Side-chain requirements of a helical minibinder for bacterial gluconokinase

The site considered here on bacterial gluconokinase poses a problem of mixed chemistry. Methionines, prolines and leucines lie near aspartates and arginines, so a binder must cover nonpolar surface while accommodating charged groups that are costly to remove from water.

The target sequence is: MVVIIMGVSGAGKTTVGRTLAAELGWRFIDADDLHPRSNVMKMAAGAPLTDEDRAPWLRKLRDEVARALAQGEDVVMAFSGLKQAYRTLLEELDPAHVRWVFLHAPHEVLARRMSQRQGHFMPASLLESQMAAMELPSRALSVDVTPPPADIVKHIRDELGV

The starting design, an 84-residue helical minibinder, is: MSEKEKRALELAKEFIKDFEKFVEEAKEAGPAETLEKRLEAFKKGETSEDDKERLLMFAEWYFMRLNKLYDEAEELKELLKELQ

Predicted structure:
Amino acid sequence: MVVIIMGVSGAGKTTVGRTLAAELGWRFIDADDLHPRSNVMKMAAGAPLTDEDRAPWLRKLRDEVARALAQGEDVVMAFSGLKQAYRTLLEELDPAHVRWVFLHAPHEVLARRMSQRQGHFMPASLLESQMAAMELPSRALSVDVTPPPADIVKHIRDELGV
Amino acid sequence: MSEKEKRALELAKEFIKDFEKFVEEAKEAGPAETLEKRLEAFKKGETSEDDKERLLMFAEWYFMRLNKLYDEAEELKELLKELQ
């Protein structure tokens, strides 16, 4: 089974994903770690990524999911999954064994968490722009991340039956 | 004790590598003045759609690196408390 934790920056994808993977004894993959360096440098410079830029990154993600499914390996992946096309690319491999968890919270909660980590460097309105770009998932387990990570992970396990 | 000390040492090395990577990427990405100019325009409501997308892309990189550094620092801090 591959469980994919999605949400905007500051939603806690990595923290929830690592904790869930650790409790289950599953491998953890952060999709952001699979970007080629050229993509990372474009992002750091504020240069938009094109579809051509994203293609090798999405292939690496798909290859990781495909390998896990083929080997019967259980994995937790943190992945923003903002576009439905990206989600479809991964879940079409085995829709029954790719499970999506959407982490959400009120804007104020997310803004506070981001402010606590890096101060007021980034305006909260950039968070709003990212949230507006999110294509809302219809097939994901939707999870409010206001509670502590341990309670969030317990809820995810209960709902997924793991 | 030796396991916790080993983990703390490895984590400190990972943090230094990740911090140096963050700094190198920031230096290579260009002058902060361009970012500041875009942020000021954004605060004034003068940002084009292109500039919004550029700020979002920068924010994705920034939080991707910062969140990783933050998590490593928090774990290291907890390990060091346990070793005292």
């Amino acid at each position: 089974m591959v469980v994919i934790i999605m949400g905007v920056s500051g939603a806690g994808k990595t923290t929830v994903g690592r904790t869930l993977a650790a409790e289950l004894g599953w491998r953890f993959i952060d999709a952001d770690d699979l970007h080629p360096r050229s993509n990372v440098m474009k992002m750091a410079a504020g240069a938009p990524l094109t579809d051509e830029d994203r293609a090798p990154w999405l292939r690496k993600l798909r290859d990781e999911v495909a390998r896990a499914l083929a080997q019967g390996e259980d994995v937790v992946m943190a992945f923003s999954g903002l576009k439905q096309a990206y989600r479809t690319l991964l879940e079409e491999l085995d829709p029954a064994h790719v499970r999506w968890v959407f982490l959400h919270a009120p804007h104020e909660v997310l803004a506070r968490r981001m402010s606590q980590r890096q101060g007021h460097f980034m305006p909260a309105s950039l968070l709003e722009s990212q949230m507006a770009a999110m294509e809302l998932p219809s097939r994901a387990l939707s999870v409010d991340v206001t509670p502590p990570p341990a309670d969030i992970v317990k809820h995810i396990r209960d709902e997924l039956g793991v | 004790m030796s396991e916790k000390e080993k983990r703390a040492l490895e984590l400190a090395k990972e943090f230094i590598k990740d911090f140096e990577k963050f700094v190198e990427e920031a230096k290579e990405a260009g002058p902060a003045e361009t970012l500041e100019k875009r942020l000021e325009a954004f605060k004034k409501g003068e940002t084009s759609e292109d500039d919004k997308e550029r700020l979002l892309m920068f924010a994705e990189w920034y939080f991707m690196r910062l969140n990783k550094l933050y998590d490593e620092a928090e774990e290291l801090k907890e390990l060091l408390k346990e070793l005292q």

All structures and all gains or losses in binding are computed predictions, untested by experiment. Each trial modifies the baseline, the best design up to that point. Changes are always in the binder, and because they come in pairs, their individual effects remain matters of inference.

The first trial, A29I+M57D, replaces Ala29 in the first helix, beside target Ala44 and Ala45, and Met57 in the third, which lies against target Met43 and the Gly46 to Leu49 loop. It is predicted to be strongly deleterious. No reliable complex emerges, perhaps because aspartate brings charge to a nonpolar surface or isoleucine crowds the alanines.

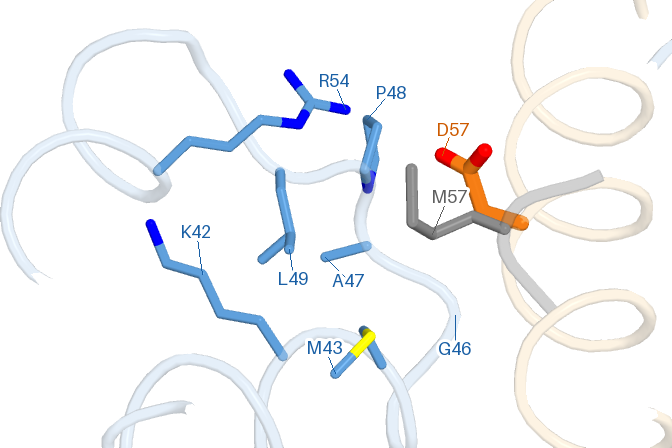
M57D beside target Met43 and Gly46 to Leu49, with the old side chain gray, the new one orange and target residues blue. The close-ups each come from a single predicted structure, whose polar contacts are dashed; the text counts only contacts that most of the models share.

In L35N+Y70E, the outgoing Leu35 of the second helix touches target Phe121, and Tyr70 of the third rests against target Arg117. The result is expected to be a stronger binder and becomes the baseline. Asn35 only grazes target Ala44 and Ala45, while Glu70 keeps the Arg117 contact and adds a salt bridge. That pairing may help, although contacts also shift elsewhere.

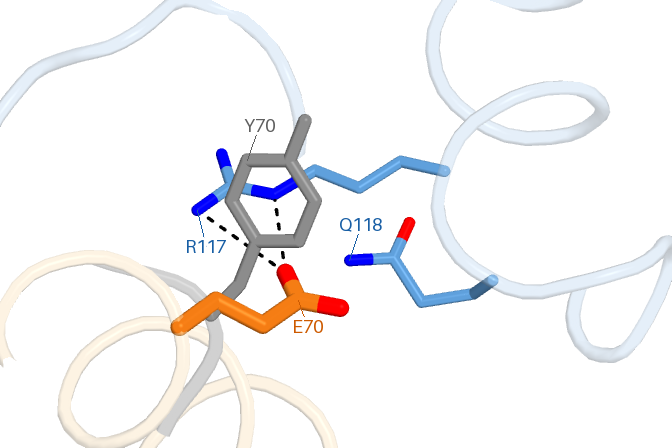
Y70E with target Arg117 and Gln118.

M57N+M64K alters binder Met57, on the target's Gly46 to Leu49 loop, and Met64, which adjoins target Asp32. A much weaker binder is predicted, with no dependable placement. Lysine could in principle pair with the aspartate, but any such benefit seems outweighed by the loss of flexible, nonpolar side chains.

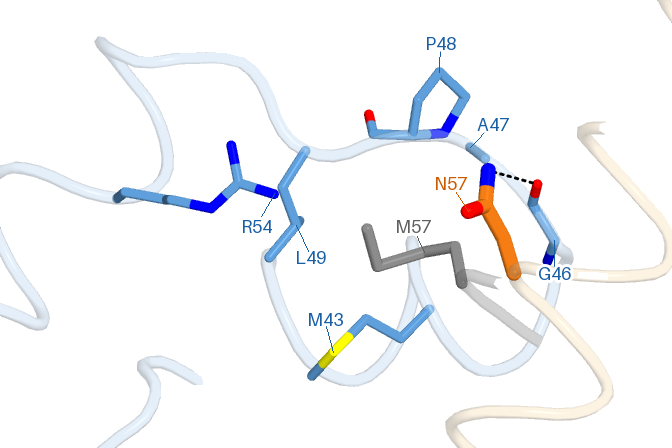
M57N with target Met43 and Gly46 to Leu49.

The next trial, P31A+F58Q, replaces a loop proline that makes no steady target contact and a third-helix phenylalanine that meets target Phe121. The pair is predicted to be highly deleterious, and the binding mode becomes uncertain. Glutamine may substitute poorly for an aromatic contact, or alanine may loosen the binder's loop.

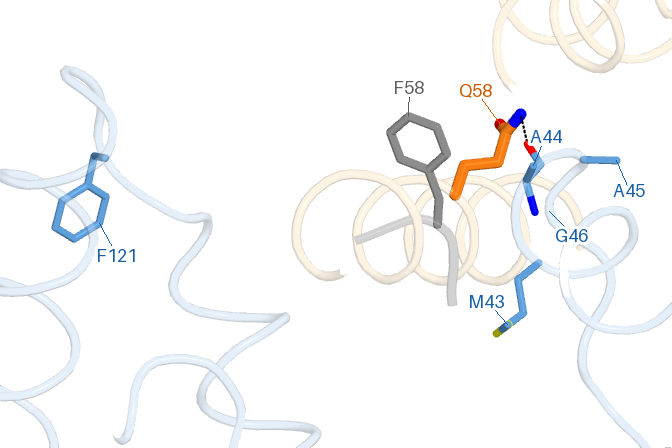
F58Q with target Met43 to Gly46 and Phe121.

W61M+M64N removes the tryptophan covering target Met43 and Ala44, together with the methionine beside target Asp32. This design is expected to bind far more weakly. Its position on the target is unresolved, plausibly because both replacements shrink the nonpolar face of the third helix.

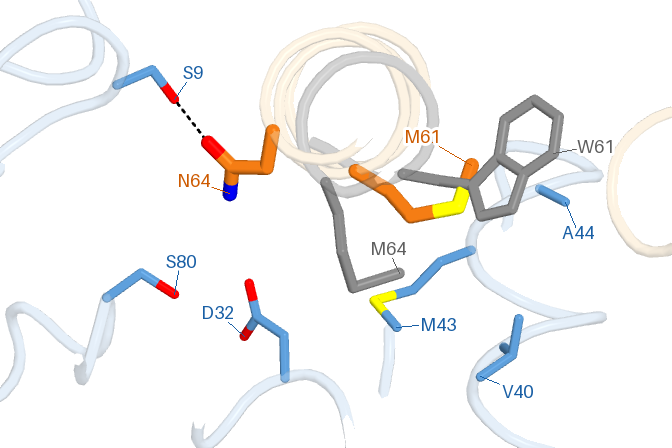
W61M+M64N with target Asp32, Met43 and Ala44.

E14I+E70H exchanges first-helix Glu14, which has no stable partner, and Glu70, which is salt-bridged to target Arg117. The combination is predicted to be beneficial and is carried forward. Ile14 remains without a steady contact, and His70 lies against Arg117 without the bridge, so a negative charge there appears dispensable. Binder Phe58 and Ala59 gain contact with target Met122, and Glu60 no longer sits close to the like-charged target Asp32; this resettling may explain the gain.

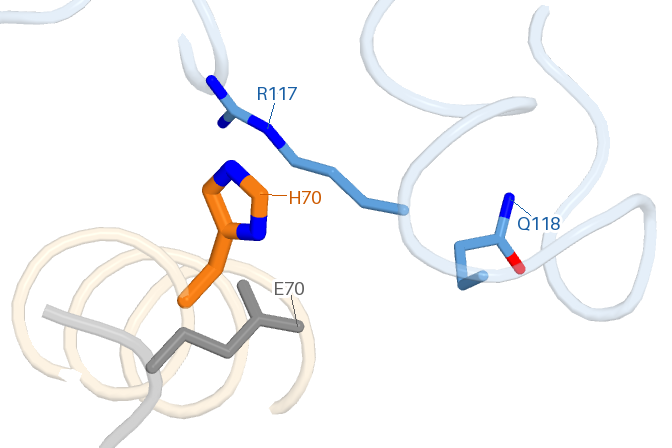
E70H with target Arg117 and Gln118.

In L39W+L56Y, aromatic residues replace second-helix Leu39, which touches target Phe121 and Met122, and third-helix Leu56, which touches target Leu126 and Ser129. The prediction is a much weaker binder. Trp39 reaches target Met122, Pro123 and Leu126, but Tyr56 finds no lasting partner, and binder Lys43, Lys52 and Phe58 lose contacts. The added bulk probably disturbs a close fit.

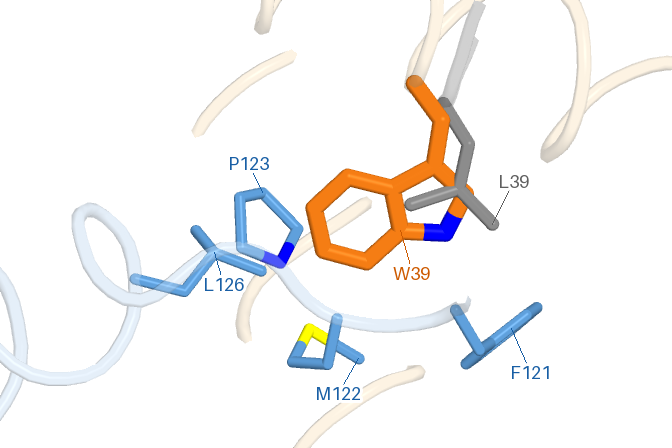
L39W with target Phe121 to Pro123 and Leu126.

M57N+R65K again replaces the methionine on the target's Gly46 to Leu49 loop, now alongside an arginine that only brushes target Val40. It is predicted to be severely deleterious, and no convincing complex forms. Since the second change is conservative and peripheral, suspicion falls on position 57, where each short polar replacement has accompanied the same result.

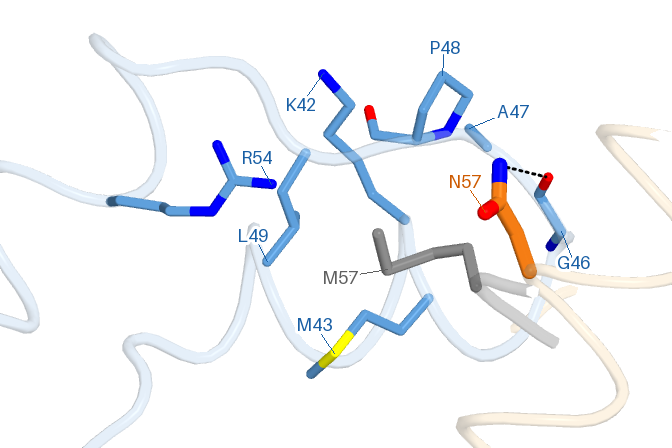
M57N with target Met43 and the Gly46 to Leu49 loop.

K43E+R54M concerns second-helix Lys43, against target Pro123, and third-helix Arg54, against target Gly46 and Pro48. A far weaker binder is expected, and its orientation cannot be assigned. The loss of positive charge may matter, but neither old contact is a salt bridge, so the cause is unclear.

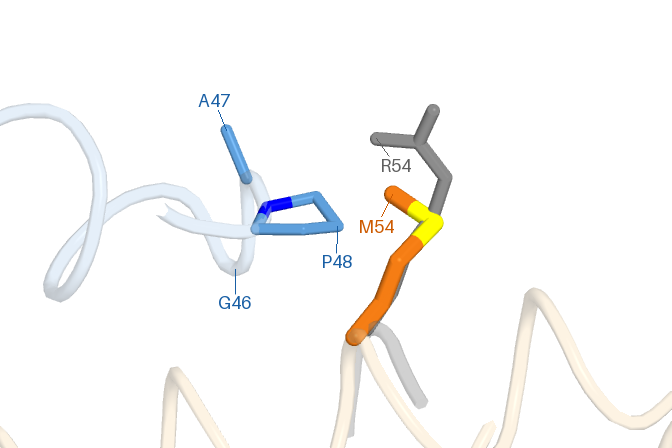
R54M with target Gly46, Ala47 and Pro48.

K43L+K52H replaces the same lysine at target Pro123 and a third-helix lysine that hydrogen-bonds to target Ser129. This pair is predicted to be deleterious. Leu43 and His52 preserve both interactions, and binder Leu39 and Leu55 gain others, so the contacts do not explain the decline.

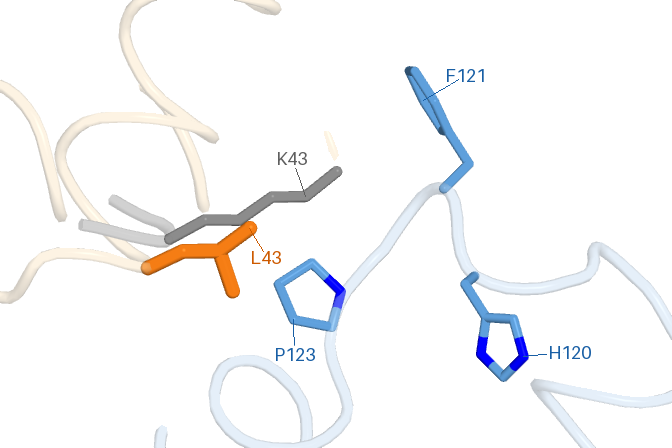
K43L with target His120, Phe121 and Pro123.

With E25Q+F63L, the affected residues are first-helix Glu25, beside target Val40 and Met41, and third-helix Phe63, among target Met114, Gln118 and Met122. The design is expected to be a much weaker binder and has no well-defined placement. Leucine may be unable to fill the space occupied by the ring, though the lost glutamate charge could contribute.

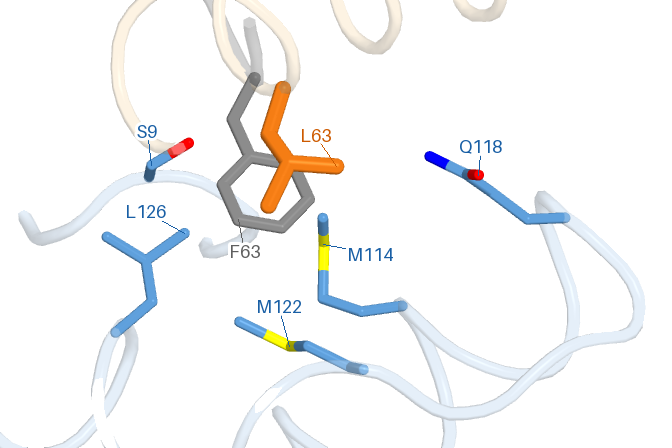
F63L with target Met114, Gln118 and Met122.

E53D+D71I alters the third helix where Glu53 meets target Pro48 and where Asp71 hydrogen-bonds to target Thr15. A strongly deleterious effect is predicted. The shorter Asp53 scarcely reaches Pro48, and Ile71 touches target Thr14 but cannot hydrogen-bond through its side chain. Binder Leu39, Lys43 and Lys52 also lose contacts, suggesting a wider shift.

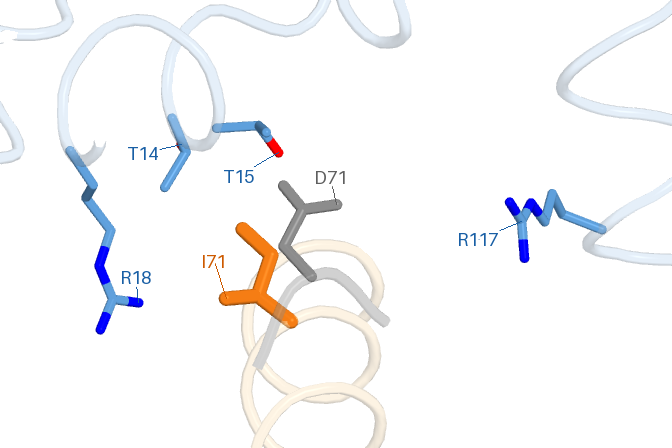
D71I with target Thr14, Thr15, Arg18 and Arg117.

K21R+E75M replaces first-helix Lys21, which lacks a steady partner, and third-helix Glu75, at the fringe of target Arg18. It is expected to give a stronger binder and becomes the baseline. Arg21 forms a salt bridge with target Asp33, Met75 lies along target Thr15 and Arg18, and binder Ile14 now meets Arg18 too. Both changes plausibly extend the interface, since an arginine's aliphatic stem can accept nonpolar neighbors.

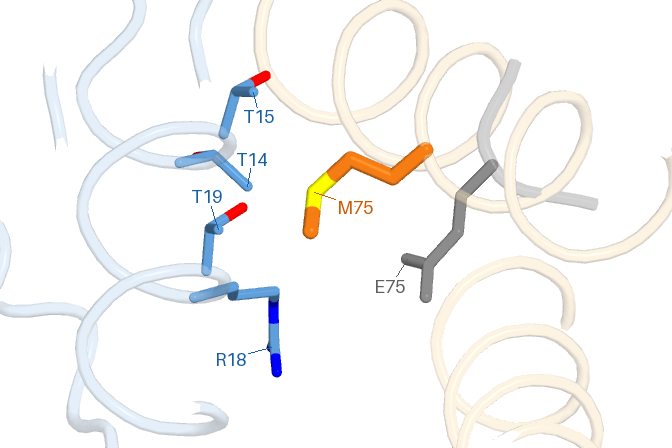
E75M with target Thr14, Thr15, Arg18 and Thr19.

In E53P+M64Q, the outgoing glutamate touches target Pro48, and the methionine spans target Asp32 and Met43. The pair is predicted to be highly deleterious. Pro53 makes only marginal contact, while Gln64 hydrogen-bonds to Asp32 but loses Met43, and second-helix contacts with target Pro123 and Leu126 disappear. The new bond apparently cannot offset the lost packing, and proline may also strain the helix.

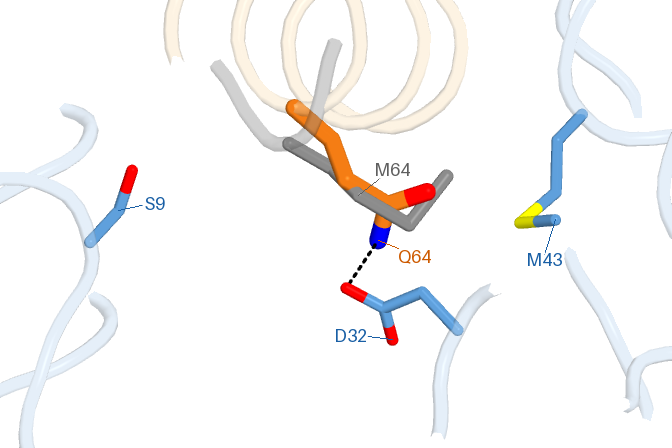
M64Q with target Ser9, Asp32 and Met43.

L55M+F63Q replaces Leu55, which skims target Leu126, and Phe63, which contacts target Met114, Met122 and Leu127 and makes a backbone hydrogen bond with target Ser9. A much weaker binder is predicted. Met55 has no steady partner, and Gln63 touches only target Met122 and Leu126. Together with the leucine variant, this suggests that position 63 needs a large nonpolar ring.

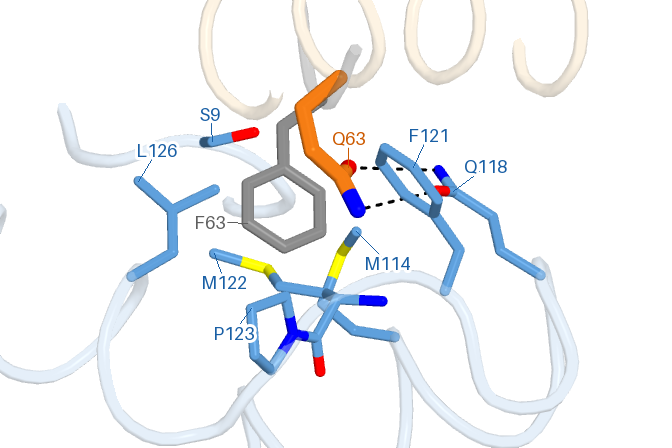
F63Q with target Ser9, Met114, Met122 and Leu126.

The best design overall comes from the K21R+E75M trial and differs from the start by E14I+K21R+L35N+Y70H+E75M. It is predicted to be a far stronger binder, with a confidently modelled interface in which His70 also hydrogen-bonds to target Arg117.

Its sequence is: MSEKEKRALELAKIFIKDFERFVEEAKEAGPAETNEKRLEAFKKGETSEDDKERLLMFAEWYFMRLNKLHDEAEMLKELLKELQ

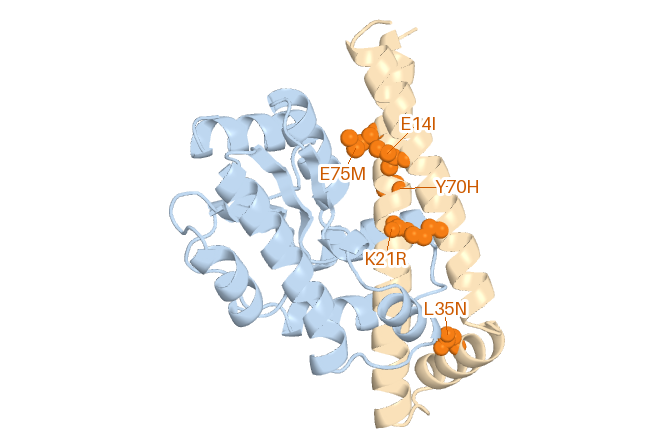
The final complex, with the target pale blue, the binder pale orange and side chains that differ from the start as orange spheres.

The predictions favor a binder whose third helix carries a nonpolar core: Met57 on the target's Gly46 to Leu49 loop, Trp61 and Met64 at target Met43, and Phe58 and Phe63 at target Met122. Moderately sized leucines at binder positions 39 and 56 suit the surface from target Phe121 to Ser129. Around this core, the favored arrangement places Arg21 at target Asp33, His70 at target Arg117, Asp71 at target Thr15, and Ile14 and Met75 along target Arg18, while retaining the long side chains of Lys43, Glu53 and Arg54. Subject to the ambiguity of paired changes, the predictions disfavor polar or smaller residues in the core, bulky aromatics in place of those leucines, and new hydrogen bonds obtained at the expense of nonpolar contact.